# Fitting a nanobody to trigger factor

A lone phenylalanine is the only aromatic residue at this site, where a strand, two helices and a loop come together. The target is a bacterial protein containing a trigger factor ribosome-binding domain, and the binder is a nanobody.

Target sequence: MIDIEFKLNGRKVRPNDIANELERAMLKQVQDNIAEKLRGIRDPETGEAPKVTVKGRGLNDLSFEVSGSEALVAEVKRRLS

Starting nanobody: QVQLQESGGGLVQPGGSLRLSCAASGSISDSHNVGWYRQAPGKQREPVAISLGAAIDPYAEPVKGRFTISRDNAQNKVYLQMNSLKPEDTAVYYCWLRNKKTGRSSWGQGTQVTVSS

The two are predicted to dock like this:
């Protein structure tokens, strides 16, 4: 199972913690889309699923960070490109 | 600063379709988030569809399955295909673009979409 974490304005949050209903539903879509695009990927060095951090100030200010081996990071960037 | 100009709005009957276009005065690349927002009379401007790149395109729930955002980076354009239009979709639609590297955002002037019998 891939680990997707949100950091909005520097704070760790979950989509369900977002009060605005439209923003919450749209962030859940981002989460689901990332999970689908990275389904099945494993770190060739550790065997672990990717950990992705989605960060920014809000829905229209998001970027993605990936942790893992260089090989894992490269594959994730390719799939998210 | 990138300037944005929307077109393609108009009056359409319920169930109809429209395609909005947004022309950017500068280059659009994968370093940009792009989107469409709308503002109905008496309401606040709200997101409709946003493209974060990599085909990660969240939609507002009322339009999901009916609207499709797309972009053509080669022609510096963003599109919104609107199908199965409802009177509730009546609003001024705004194109929006943000450069992820600089943090700068641009808004278009808006195009009116009216869905009425």
């Amino acid at each position: 199972m891939i680990d997707i974490e949100f950091k909005l304005n520097g704070r760790k949050v979950r989509p369900n913690d977002i009060a605005n209903e439209l923003e919450r539903a749209m962030l859940k879509q981002v989460q689901d889309n990332i999970a689908e695009k990275l389904r099945g990927i494993r770190d060739p060095e550790t065997g672990e699923a990717p950990k992705v951090t989605v960060k920014g100030r809000g829905l229209n200010d998001l970027s993605f960070e990936v942790s893992g081996s260089e090989a894992l990071v490269a594959e994730v960037k390719r799939r998210l490109s | 600063q990138v300037q944005l100009q929307e077109s393609g709005g108009g009056l359409v009957q319920p169930g109809g379709s429209l395609r909005l276009s947004c022309a950017a005065s500068g280059s659009i690349s994968d370093s940009h988030n792009v989107g469409w927002y709308r503002q109905a009379p008496g309401k606040q401007r709200e997101p409709v569809a946003i493209s974060l790149g990599a085909a990660i395109d969240p939609y507002a729930e009322p339009v999901k399955g009916r609207f499709t955002i797309s972009r053509d980076n080669a022609q510096n354009k963003v599109y919104l295909q609107m199908n199965s239009l409802k009177p509730e979709d009546t609003a001024v639609y705004y194109c929006w673009l943000r450069n992820k590297k600089t943090g700068r955002s641009s808004w278009g002037q808006g195009t009116q979409v009216t869905v009425s019998s």

Nothing here is measured: the structures are predicted, and each outcome comes from comparing those models. Numbering runs sequentially along each chain, not by an antibody scheme. Every substitution is in the binder, and each variant is built on and compared with the reference, the best design so far.

## 1. What does R98Y do in CDR3?

Binder R98 forms a salt bridge with target D61 but also lies near the positive target R57. The variant is predicted to bind better and becomes the reference. Y98 rests against D61, and binder N33 gains a hydrogen bond to the target N60 backbone. Relief from charge repulsion probably outweighs the lost salt bridge.

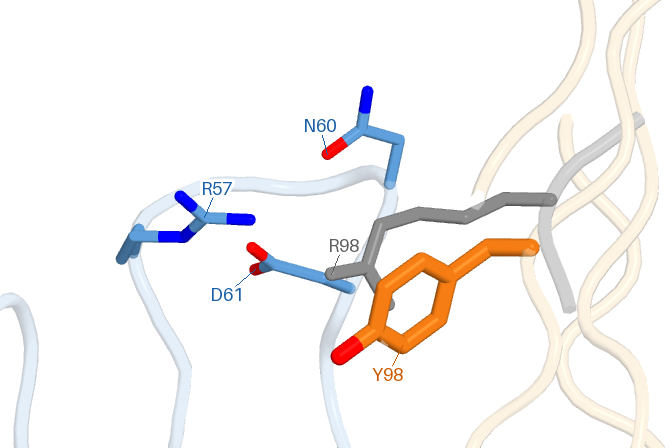
R98Y near target R57, N60 and D61, with the old side chain gray, the new one orange and target residues blue. These views use one predicted model apiece and draw its polar contacts as dashes; the discussion ignores those that don't recur across predictions.

## 2. How does D57T fare at the edge of the interface?

Binder D57, in CDR2, only grazes target Q29 and N33. The substitution is computed to be favorable and is carried forward. T57 is just as peripheral, while binder A55 replaces A54 against target L80 and nearby contacts with target K37 disappear. These shifts do not clearly explain the gain.

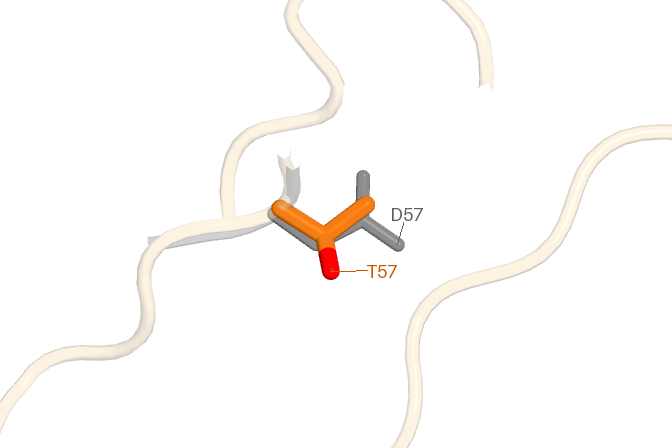
D57T, with no target residue close enough to be drawn.

## 3. What follows from lengthening an amide with N33Q?

Binder N33, in CDR1, hydrogen-bonds to the backbone of target N60 and L62. This variant ranks worse. Glutamine keeps only the L62 bond, and binder Y37 loses its own bond to N60. The extra methylene likely spoils the amide's fit to the loop.

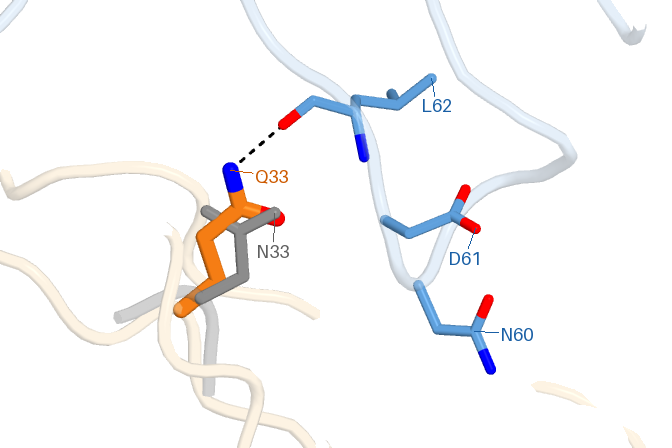
N33Q beside target N60, D61 and L62.

## 4. What happens when P58G removes a ring?

Binder P58, in CDR2, lies against target M26, Q29 and V30 on one helix. Predicted binding is worse. Glycine merely brushes M26 and Q29, and binder N33 and Y37 lose their hydrogen bonds to target N60. The likely cost is the missing nonpolar cover over the helix.

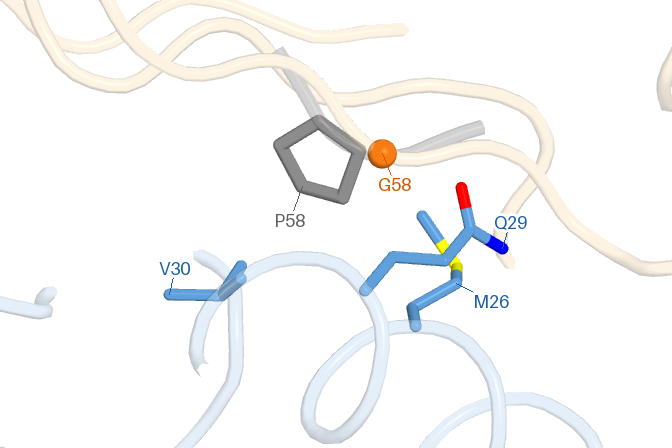
P58G with target M26, Q29 and V30.

## 5. Does the hydroxyl added by A54S matter?

Binder A54, in CDR2, has only a glancing contact with target S81. The ranking is about the same, so alanine stays. Serine is equally marginal, although binder A55 and I56 now reach target K37. The hydroxyl apparently finds no useful partner.

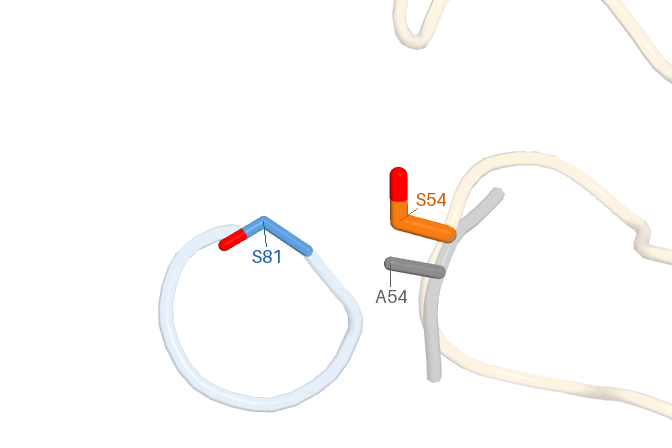
A54S next to target S81.

## 6. How does the end of CDR2 respond to Y59P?

Binder Y59 uses its backbone to hydrogen-bond with target Q29. The variant is far inferior by the score. It yields no reliable model of the complex, so its contacts cannot be read. Proline lacks a backbone NH and restricts the chain, either of which could disrupt the bond to Q29.

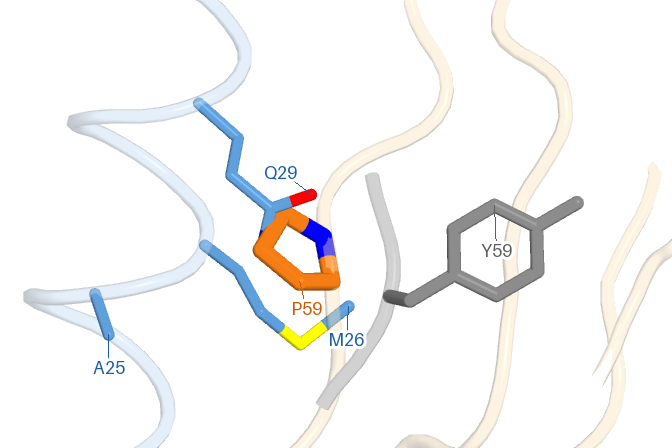
Y59P laid onto the earlier design's pose, with target A25, M26 and Q29.

## 7. What changes with P58L?

Leucine replaces the binder proline that covers target M26, Q29 and V30. Predicted binding is essentially unchanged, and P58 remains. L58 holds Q29 and V30, binder A55 gains backbone hydrogen bonds to target K37 and S81, and binder L52 and I56 slip off V30. Set beside glycine, this suggests that nonpolar bulk matters more than the ring itself.

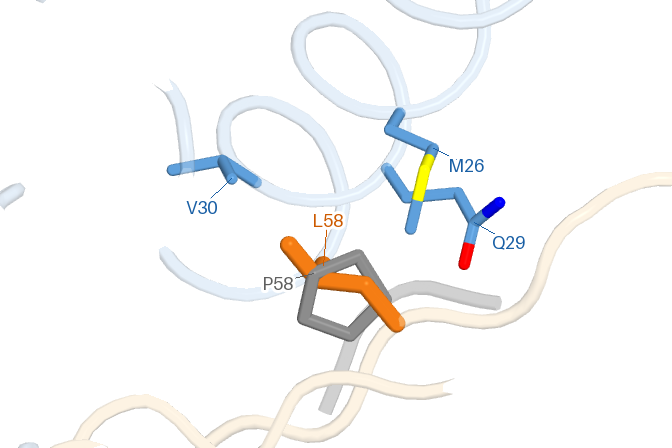
P58L against target M26, Q29 and V30.

## 8. What does I56Q do in a mostly nonpolar patch?

Binder I56, in CDR2, nestles among target V30, N33, I34, F64 and L80. The variant ranks level with the reference and is not adopted. Glutamine keeps all of these contacts but L80 and hydrogen-bonds to target N33. Its flexible stem may stand in for isoleucine while its amide finds a polar partner.

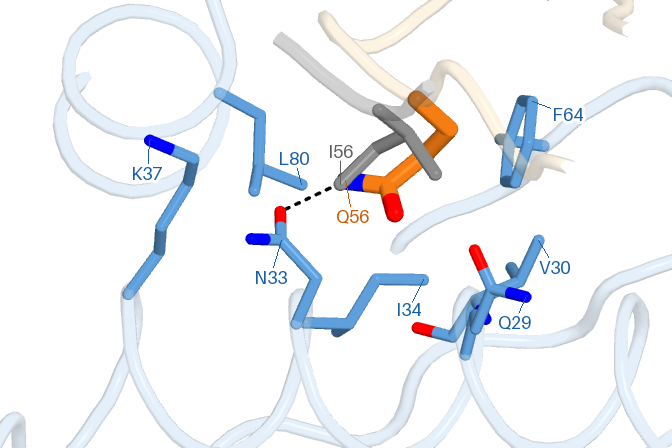
I56Q among target Q29, V30, N33, I34, K37, F64 and L80.

## 9. How do L52F + P58E + Y98R act together?

Binder L52, in CDR2, touches target V30, L62 and F64, while P58 covers the M26 helix and Y98 meets target D61. The combination is computed to be highly unfavorable. No dependable binding arrangement emerges. Glutamate against a largely nonpolar surface and arginine's return near target R57 are plausible causes, but no substitution can be singled out.

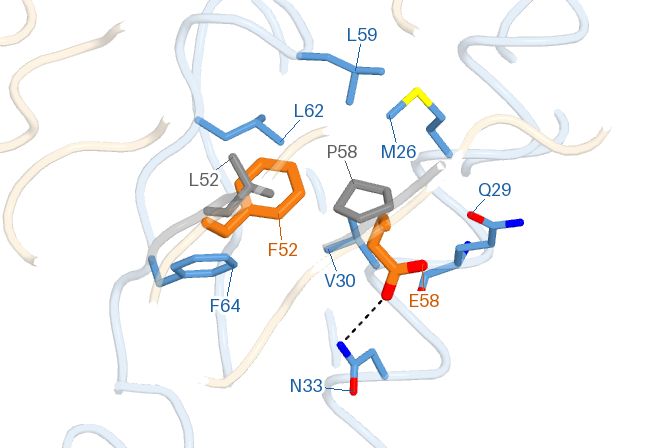
L52F and P58E with target M26, Q29, V30, N33, L59, L62 and F64.

## 10. What difference does Y98L make?

Binder Y98 leans on target D61. The variant is predicted to bind about as well, and tyrosine is retained. Leucine also meets D61, while binder I50 and L52 pick up target N60. With two unlike neutral residues performing similarly, the earlier gain here probably comes from removing the positive charge.

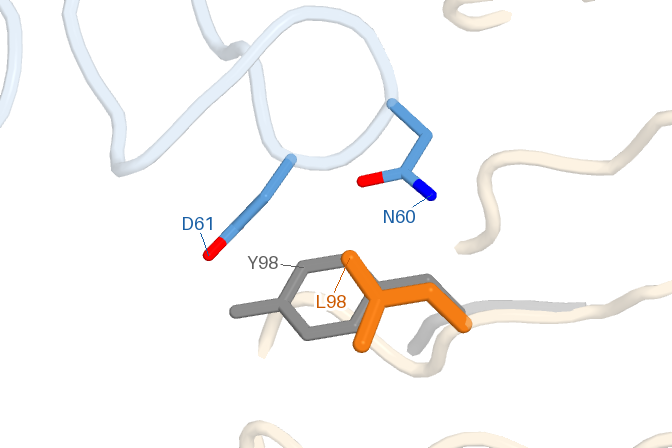
Y98L beside target N60 and D61.

## 11. What comes of shrinking a CDR3 side chain with W96T?

Binder W96 presses against target N60. The variant is superior by the score and takes over as the reference. Threonine hardly reaches N60, which binder I50 now contacts. The bulky indole may have crowded this loop, though the contacts alone do not establish that.

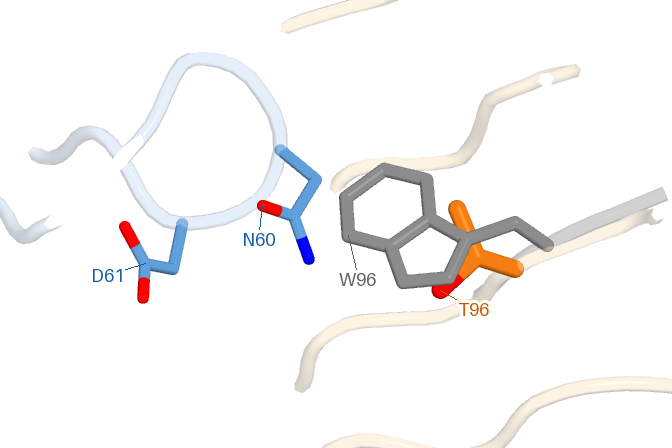
W96T near target N60 and D61.

## 12. What is the effect of the charge brought by L52R?

Binder L52 sits in the hydrophobic cluster of target V30, L62 and F64. The variant is predicted to bind much worse. Arginine still meets L62 and F64 but loses V30, and the bond from binder Y37 to target N60 breaks. Placing a charge among these side chains, with no salt bridge to compensate, is probably costly.

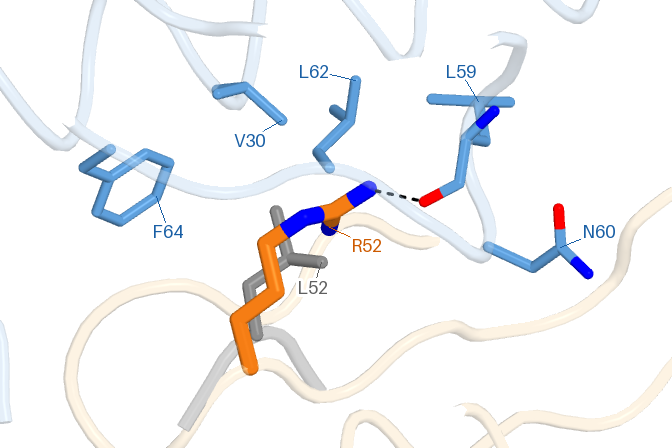
L52R with target V30, L59, N60, L62 and F64.

## 13. How does N33Y sit against the target loop?

Binder N33 bridges the backbone of target N60 and L62 with hydrogen bonds. This variant ranks far below the reference. Tyrosine lies against D61 and L62 but bonds only to L62, while binder Y37 loses N60 and binder L52 loses target V30. As with glutamine, a larger side chain seems to fit the loop poorly.

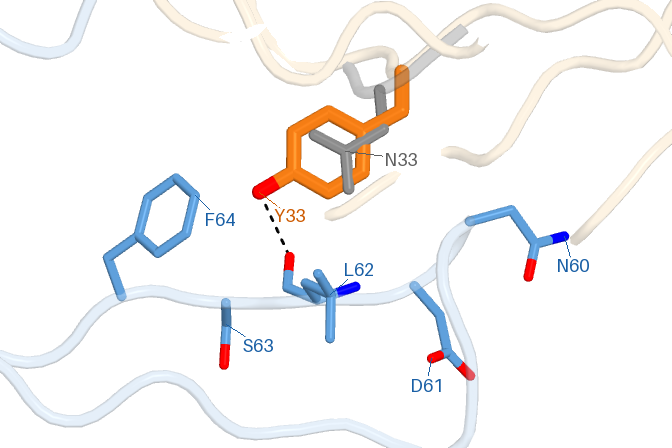
N33Y with target N60, D61, L62, S63 and F64.

## 14. Where does N33E + P58V + Y98K lead?

In the reference, binder N33 bonds to the target N60 and L62 backbone, P58 contacts target M26, Q29 and V30, and Y98 touches target D61. The set is predicted to bind far worse. E33 bonds to the backbone from N60 through L62, V58 keeps proline's contacts, and K98 forms a salt bridge with D61 close to target R57. The new charges may cost more than their bonds return, although their separate effects are unknown.

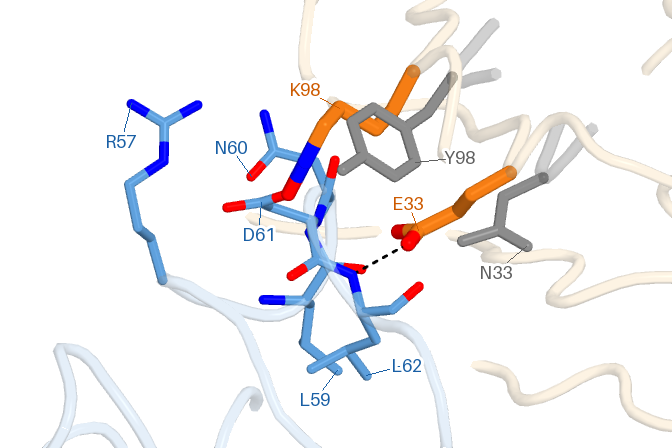
N33E and Y98K near target R57, L59, N60, D61 and L62.

## 15. What does A55G + K100V + S105G amount to?

Binder A55, in CDR2, contacts target L80; in CDR3, K100 contacts target S63 and S105 skims target N60. The net effect is computed to be neutral, and the reference stands. G55 just grazes target K37, but binder A54 takes over L80. V100 keeps S63, and G105 makes no lasting contact. These positions look tolerant, though opposing effects could cancel.

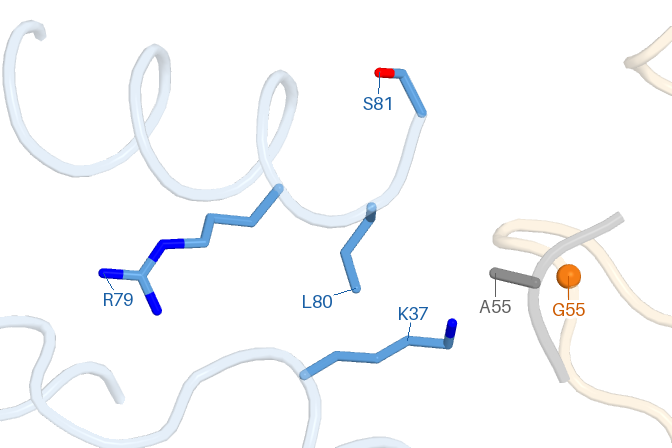
A55G with target K37, R79, L80 and S81.

## 16. How does reshaping CDR2 with L52Y + G53T + Y59F turn out?

Binder L52 touches target V30, L62 and F64, G53 scarcely meets target S81, and the Y59 backbone bonds to target Q29. The variant ranks better, and all three substitutions are kept. Y52 retains leucine's partners and adds target L59, also hydrogen-bonding to its backbone. T53 contacts target L80 and S81 and bonds to the L80 backbone, while F59 preserves the Q29 bond.

Extra packing paired with backbone hydrogen bonds is a likely explanation, but the credit cannot be divided. The bond from binder Y37 to target N60 disappears here too, so its loss alone is unlikely to explain earlier setbacks.

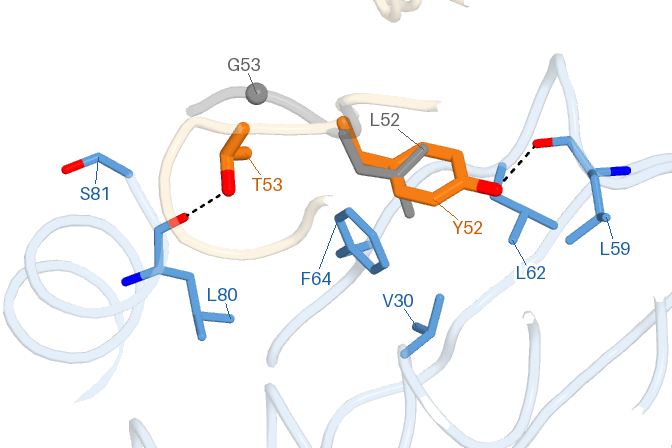
L52Y and G53T with target V30, L59, L62, F64, L80 and S81.

## 17. What does P58G do in this new setting?

Binder P58 still spans target M26, Q29 and V30. The substitution is again computed to be unfavorable. Glycine makes only faint contact with M26 and Q29, and binder I56 loses V30. A backbone bond from binder T57 to target N33 appears, as it did before, but apparently cannot replace the side chain's packing.

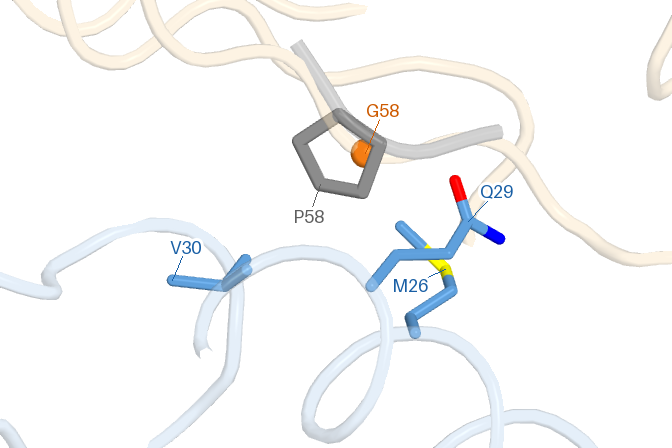
P58G beside target M26, Q29 and V30.

## 18. How does the ring introduced by I56H fare?

Binder I56 now contacts target V30, I34, F64 and L80. By the score, the variant is greatly inferior. Histidine touches target N33 and I34 and hydrogen-bonds to the former, but gives up V30, F64 and L80. Glutamine, tolerated in an earlier reference, kept V30 and F64, so lost packing is a likelier cause than polarity alone.

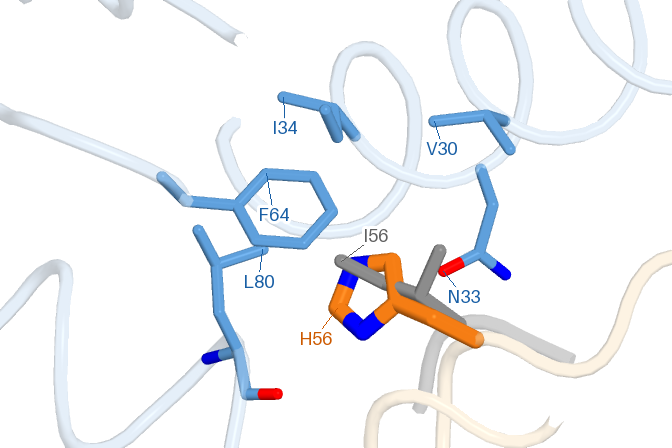
I56H with target V30, N33, I34, F64 and L80.

## What does this target want from a binder?

The best design overall is variant 16, which carries L52Y + G53T + D57T + Y59F + W96T + R98Y. It ranks far better than the start, and its interface is predicted with confidence.

Final nanobody: QVQLQESGGGLVQPGGSLRLSCAASGSISDSHNVGWYRQAPGKQREPVAISYTAAITPFAEPVKGRFTISRDNAQNKVYLQMNSLKPEDTAVYYCTLYNKKTGRSSWGQGTQVTVSS

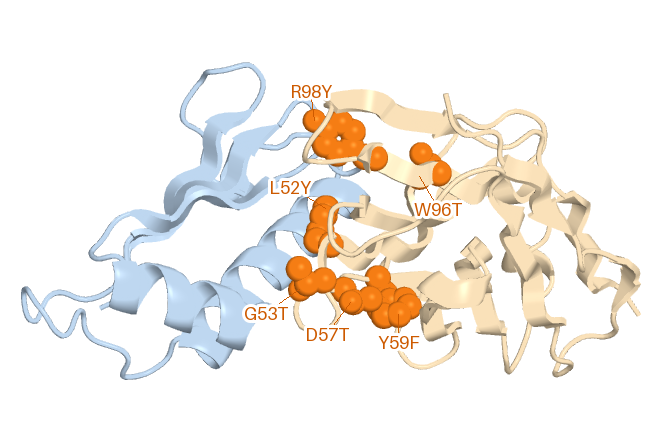
The final complex, with the target pale blue, the binder pale orange and side chains that differ from the start as orange spheres.

The predictions favor a CDR2 that covers the target's hydrophobic surface. Binder position 52 suits an uncharged residue against target V30, L62 and F64, with tyrosine in the best design. Position 56 needs to reach V30 and F64, as isoleucine and glutamine do, and position 58 needs nonpolar bulk, such as proline or leucine, over the helix. Framework residues E46, P47, A60 and K64 of the binder extend the contact along that helix.

Around this core, the models favor hydrogen bonds involving the backbone: compact binder N33 to the target N60 and L62 backbone, and the backbone of binder position 59 to target Q29. The bonds from binder Y52 and T53 are supported only as part of a set. Threonine is preferred to aspartate at binder position 57 and to tryptophan at 96, and position 98 is best left neutral.

The predictions argue against arginine at binder position 52, larger residues at 33, histidine at 56, glycine at 58, proline at 59, and a positive charge near target R57, even when it forms a salt bridge.